Client: The target is a DUF4286 domain-containing protein from Flavobacteriales.

Target sequence: MAYTSQKHLCPTLVLTSSIDMQIYNITFIVELNIEKDWATHVDKELLPEIAKNVQQIDLLRVEFVDGVEQIKGTTFSMQFYCAEPEHLRWVNEIGHQLVLQKLYRAFPQDWVAFASRLEFLKSYA

Starting minibinder: ERLSVKEAKIFIEVLETYKKNGITPENLNDEYKKFLASEMKKVVPEFSDELNEKFVRFFFALS

Computed backbone of the complex, before any changes:
């Protein structure tokens, strides 16, 4: 088959992929006394090992615009980009708990985490 | 007024349990809030209803 015109029209289904895109976010709040070691461990040991299981992982430090943070410490956002249903399934079933267990093993205390799922609706430019 | 991470862990664990059981900001009623405040008073005796509301809003803004 030289080409299929339906597949070329269907590849504009980037909209469908965008509609199916999900971000699994884990918010971490980390005590100042372990912050540097925690971030280094996440960057050098944890995330490179598991990033292959999803589209992309971003690690962000959150700075509150109005300065009304409610908890002493540094807030990080770890965002798992799930472009395929199997990515989200992996994070839900394995990745989230794996991250927590590995971090608990390295840092038994002085941090807390909670997760949320963000549905990607649309990009504007 | 900010919580330490240790104090916040208690607060967040209760709210995560609520969320796991289907509690949303829209149906988070006063009895859920009172329980949360009572647990927090065990470690922060001066924990007020006003602070409880601030931290609930903060938690859901980050979730």

Consultant: All structures and binding outcomes here are computed, not measured.

Client: Were the binder to carry K19I, how would it fare against the target?

Consultant: Likely worse than the starting design. Lys19, in the binder's first helix, hydrogen bonds to the backbone of target Ala115. Isoleucine's side chain cannot make that bond, which may be why the variant has no reliable placement on the target.

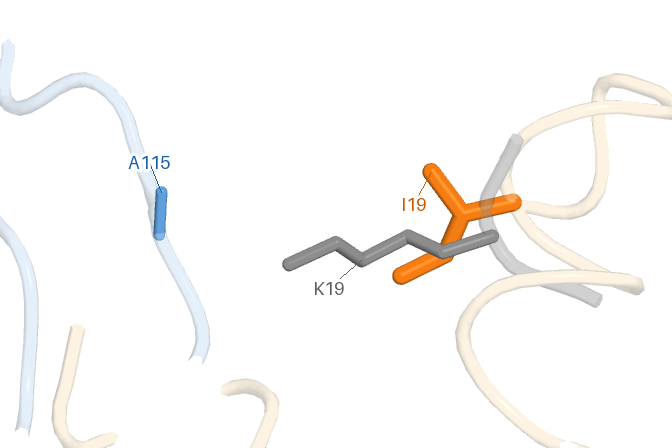
K19I beside target Ala115, with the old side chain gray, the new one orange and the target's residues blue. Throughout, dashed lines are the polar contacts of just the one model drawn; the description keeps to bonds found in a majority of the models.

Client: Would F58E leave it binding any differently?

Consultant: Yes, more weakly, by prediction. Phe58, in the binder's third helix, rests against target Phe64, Glu69, Gln70 and Ile71. Glutamate removes the ring and brings a negative charge toward greasy side chains and another acid, plausibly explaining why the binding mode becomes uncertain.

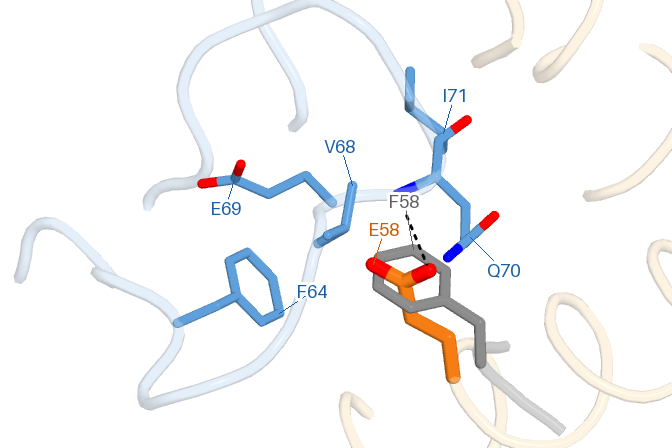
F58E with target Phe64, Val68, Glu69, Gln70 and Ile71.

Client: What is the expected outcome of F59Y?

Consultant: Probably improved binding, so this becomes the working design. Either ring at this third-helix position lies against target Phe114. Tyrosine keeps the aromatic contact and adds a hydroxyl, but no new bond to the target appears to explain the gain.

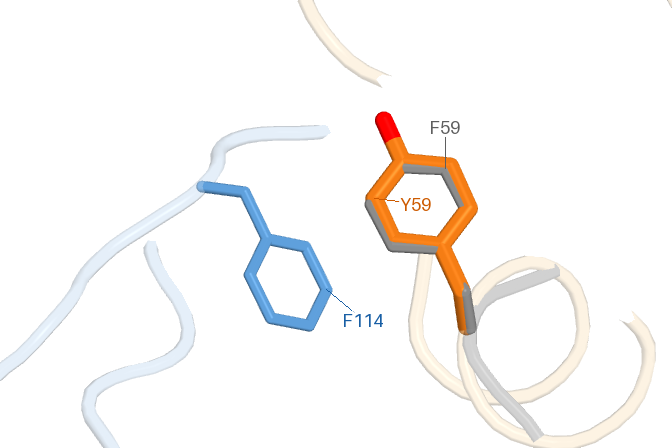
F59Y beside target Phe114.

Client: How would the binder fare with A8L+K54Y+L62I?

Consultant: Likely worse than the working design. Leu8, in the first helix, adds target Ile29 to alanine's contact with Ile71. Lys54 only grazes target Gln70, whereas tyrosine leans on it and hydrogen bonds to the Val68 backbone. Ile62 trades target Phe64 for Thr27 while keeping Phe114. Binder Phe55 gains target Ile71, and binder Phe58 loses Gln70. New contacts evidently need not help, though no single mutation can be blamed.

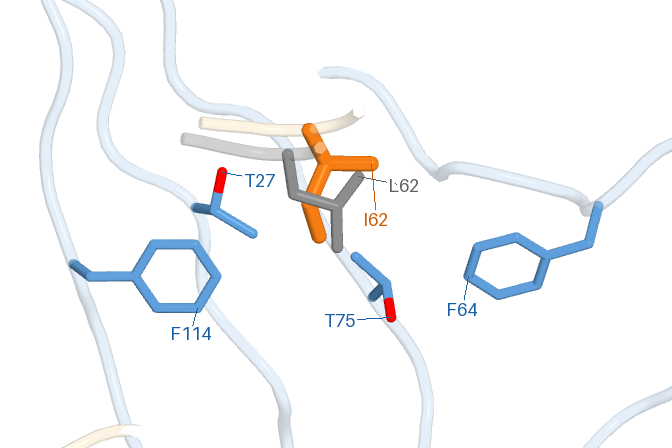
L62I with target Thr27, Phe64, Thr75 and Phe114.

Client: Would F60Y change binding?

Consultant: Yes, it is predicted to be much weaker, with no dependable bound arrangement. Phe60, in the third helix, has no lasting contact with the target. The hydroxyl might disturb the binder's own packing, but that is conjecture.

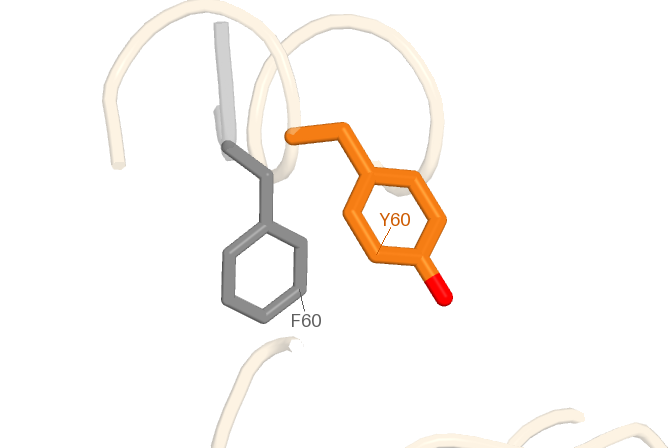
F60Y laid onto the earlier design's pose, with no target residue close enough to draw.

Client: What should I expect from L3V?

Consultant: Probably diminished binding. This residue in the binder's opening loop forms backbone-to-backbone hydrogen bonds with target Gln70 and Lys72, and valine preserves them. Binder Val5 and Leu62 even gain contacts with target Val112 and Thr27, respectively, so the contacts leave the decline unexplained.

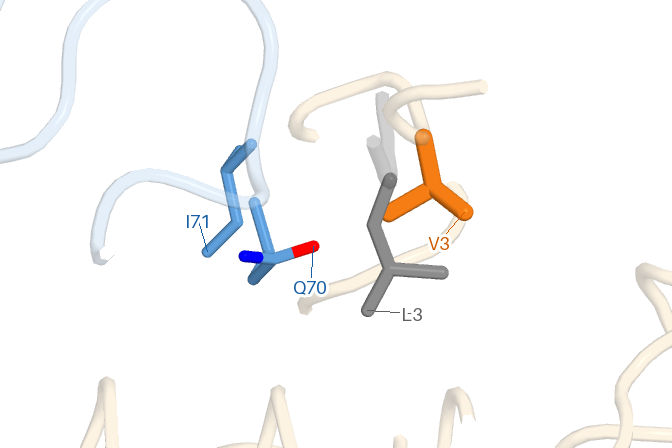
L3V with target Gln70 and Ile71.

Client: Were it to carry M40L, how would it compare?

Consultant: Likely worse than the working design. Neither side chain at this second-helix position steadily touches the target. Binder Phe55 gains target Ile71 while binder Val5 loses Asp110, suggesting an indirect shift in the fit.

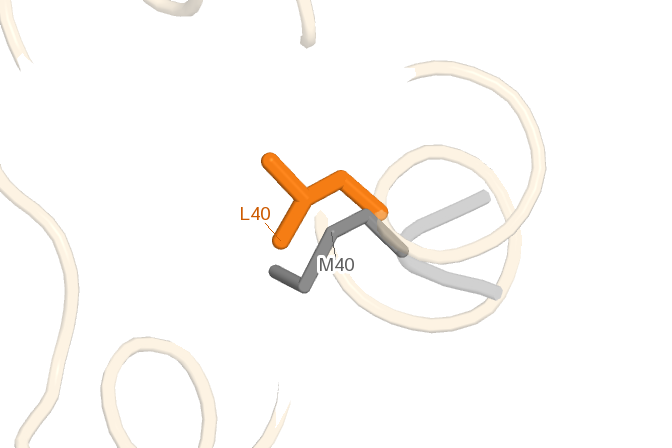
M40L, with no target residue near enough to draw.

Client: Would P25K make a difference?

Consultant: Yes, weaker binding is predicted. Both residues at this binder loop position stay clear of the target. Binder Phe55 gains target Ile71, but Arg2, Val5 and Ser63 lose target Ile71, Asp110 and Phe114, respectively. Proline's rigidity may help hold the binder in shape.

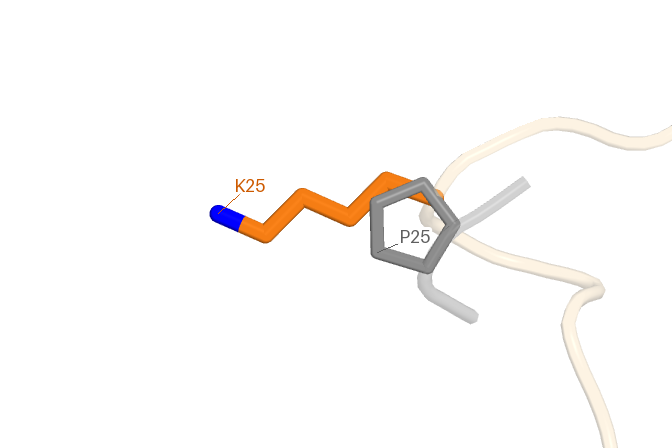
P25K, with no target residue within drawing range.

Client: What is the expected outcome of L3V+E26Q+S63A?

Consultant: Probably greatly improved binding, and all three join Tyr59 in the working design. Val3 keeps the backbone bonds to target Gln70 and Lys72. Loop position 26 loses a charge and still makes no steady target contact. At the binder's tip, alanine touches target Phe114 as serine does, and its methyl may suit that ring better.

Elsewhere, binder Arg2 gives up its salt bridge to target Glu69 and swaps packing against Ile71 for a hydrogen bond to its backbone. Binder Lys54 now pairs with Glu69, and binder Leu51 meets Gln70. Since L3V alone is unfavorable, the gain presumably needs one or both of the other mutations.

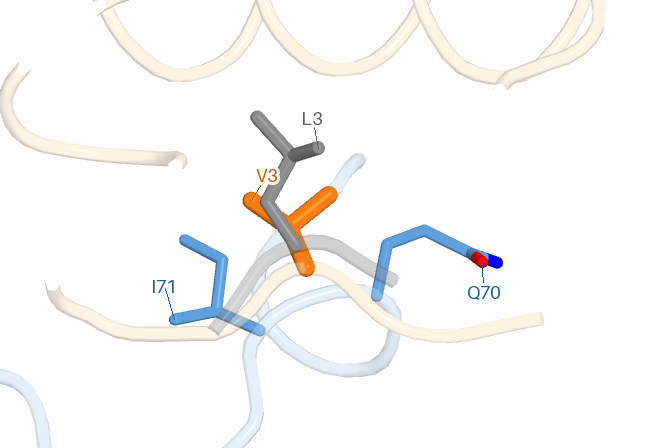
L3V in the combined variant, with target Gln70 and Ile71.

Client: How would it fare with K9R+K54P+L62A?

Consultant: Likely far worse than the working design, without a credible docked position. Binder Lys9 lies against target Val112, Lys54 pairs with Glu69, and Leu62 covers Thr27 and Phe114 while its backbone bonds to Asn25, Thr27 and Ser116. Arginine is bulkier, proline removes a charge and can kink a helix, and alanine covers little surface. Any of these could contribute.

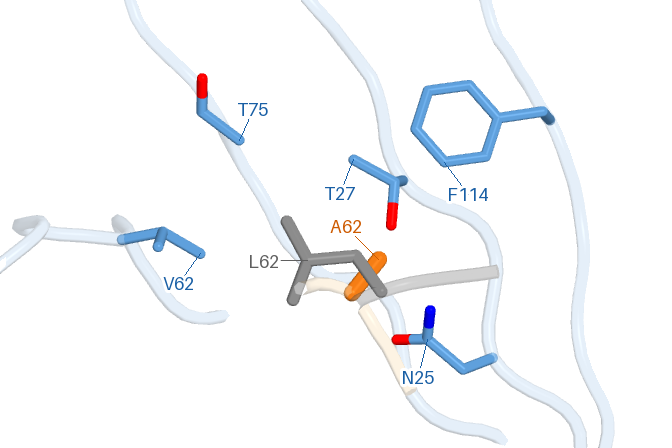
L62A with target Asn25, Thr27, Val62, Thr75 and Phe114.

Client: Would R2K+V3F+R57K alter binding?

Consultant: Yes, it is expected to be far weaker, and its placement is unreliable. Binder Arg2 touches target Gln70 and Lys72 and bonds to the Ile71 backbone, Val3 supplies the neighboring backbone bonds, and Arg57 forms a salt bridge with target Asp66. Lysines keep the charge but offer fewer hydrogen-bonding options, and phenylalanine may crowd the loop. Their effects cannot be separated.

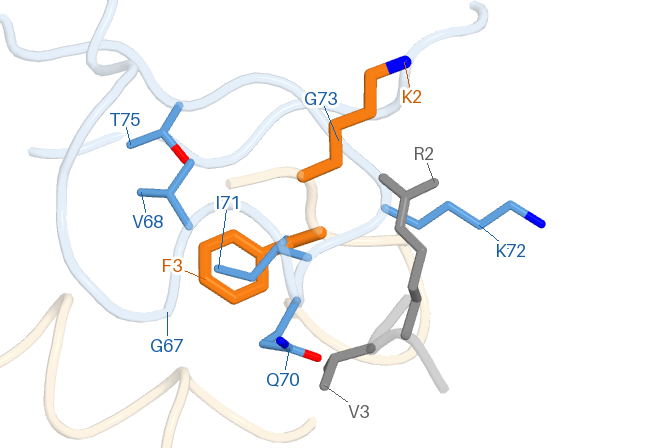
R2K and V3F laid onto the earlier design's pose, near target Gln70, Ile71 and Lys72.

Client: What is the outlook for E1D+I12V+K33V?

Consultant: Probably diminished binding. Asp1 loses glutamate's faint touch on target Gln70, the smaller Val12 still meets target Val112 and Phe114, and position 33 stays off the interface. Binder Val5, Phe58 and Ala63 pick up contacts, but Phe58 leaves target Gly67, and the salt bridges to target Glu69 and Asp66 both disappear. Those losses may matter, whichever mutation causes them.

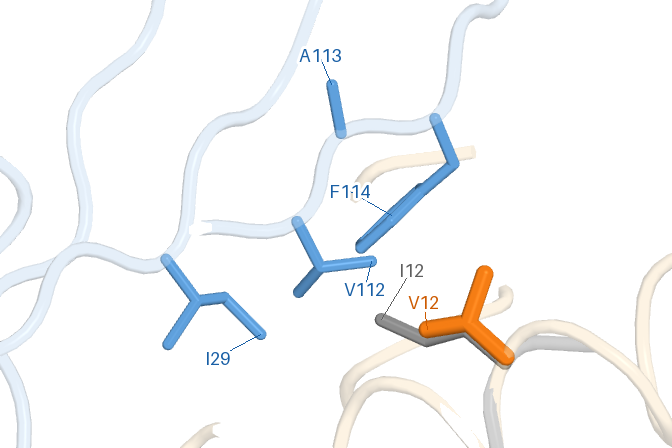
I12V with target Ile29, Val112, Ala113 and Phe114.

Client: Were the binder to carry K9L, how would it do?

Consultant: Likely far worse than the working design, with no trustworthy binding mode. Leucine might seem a natural partner for target Val112, but binder Lys9 may suit the spot by laying its flexible carbon chain against the valine while its charged tip stays in water.

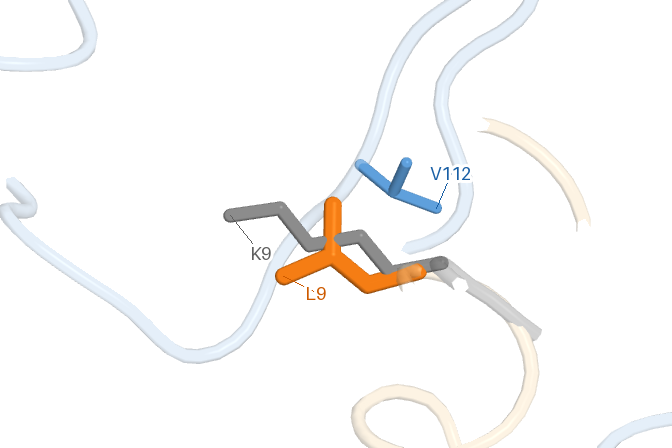
K9L beside target Val112.

Client: Would F55Y leave it binding any differently?

Consultant: Yes, far more weakly in the prediction, which finds no convincing complex. Binder Phe55, in the third helix, sits against target Ile71. A hydroxyl may be costly to bury in that greasy spot, even though the same swap is favorable at position 59.

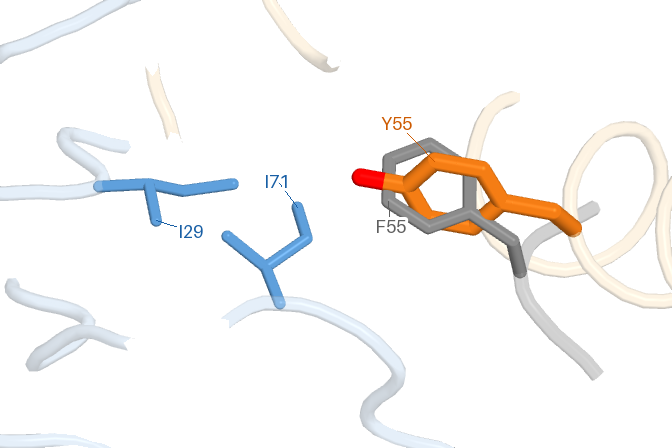
F55Y with target Ile29 and Ile71.

Client: What is the expected outcome of V3L+Y32K+F60Y?

Consultant: Probably much diminished binding, with the placement in doubt. Leucine restores the original residue at the position that bonds to target Gln70 and Lys72, while binder Tyr32 and Phe60 have no stable target contacts. F60Y is very unfavorable alone on an earlier design, so it is a suspect, but the others may contribute.

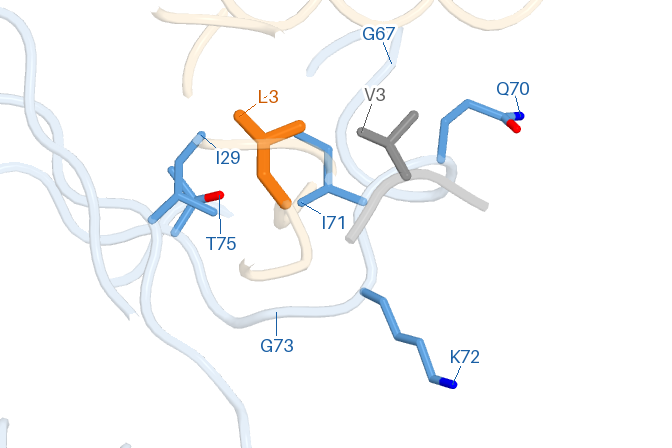
V3L laid onto the earlier design's pose, near target Gln70, Ile71 and Lys72.

Client: How would it fare with V5Y+K9R+E16I?

Consultant: Likely far worse than the working design, and no well-defined complex emerges. Along the binder's first helix, Val5 nestles against target Glu31 and Trp111, Lys9 meets Val112, and Glu16 just brushes Phe114. Tyrosine may be too large, and isoleucine removes a charge. Both variants containing K9R do badly, but neither isolates it.

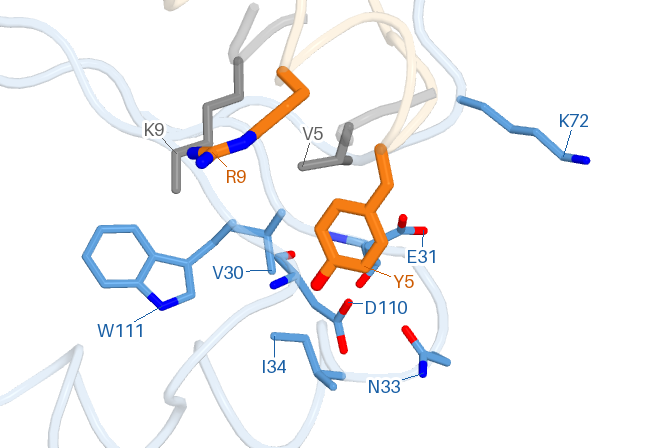
V5Y and K9R laid onto the earlier design's pose, near target Glu31, Asp110 and Trp111.

Client: Which design comes out best overall?

Consultant: The one carrying L3V+E26Q+F59Y+S63A. It has a confidently modelled interface and is predicted to bind far better than the start.

Its sequence: ERVSVKEAKIFIEVLETYKKNGITPQNLNDEYKKFLASEMKKVVPEFSDELNEKFVRFYFALA

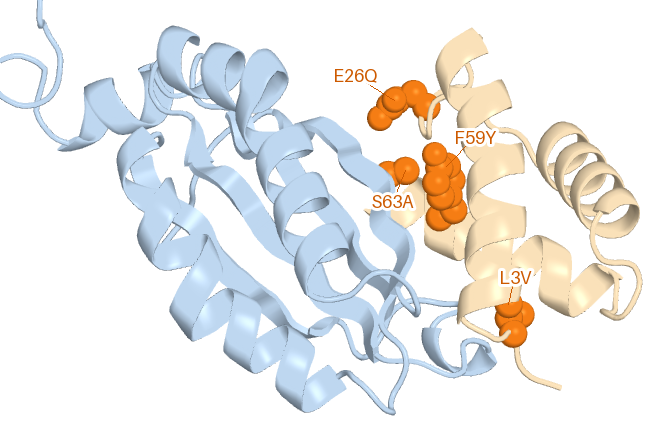
The final complex, with the target pale blue, the binder pale orange and side chains that differ from the start as orange spheres.

Client: What does this target want from a binder?

Consultant: The predictions favor hydrophobic cover over target Phe114 and Ile71. Binder Ile12, Tyr59, Leu62 and Ala63 gather around Phe114, Phe55 meets Ile71, and Phe58 spans both. That argues for phenylalanine at 55 and 58 and tyrosine at 59, with weaker evidence for the others, which change only in combinations.

Around that core, they favor lysine at binder positions 9 and 19, meeting target Val112 and the Ala115 backbone. The best design also fits compact Val5 against target Trp111, pairs Lys54 and Arg57 with target Glu69 and Asp66, and makes backbone bonds through Val3 and Leu62.

The predictions discourage an acid at binder position 58, a hydroxyl on the rings at 55 or 60, and branched hydrophobic replacements for Lys9 or Lys19. They also favor keeping Pro25, Met40 and Phe60, although none steadily touches the target.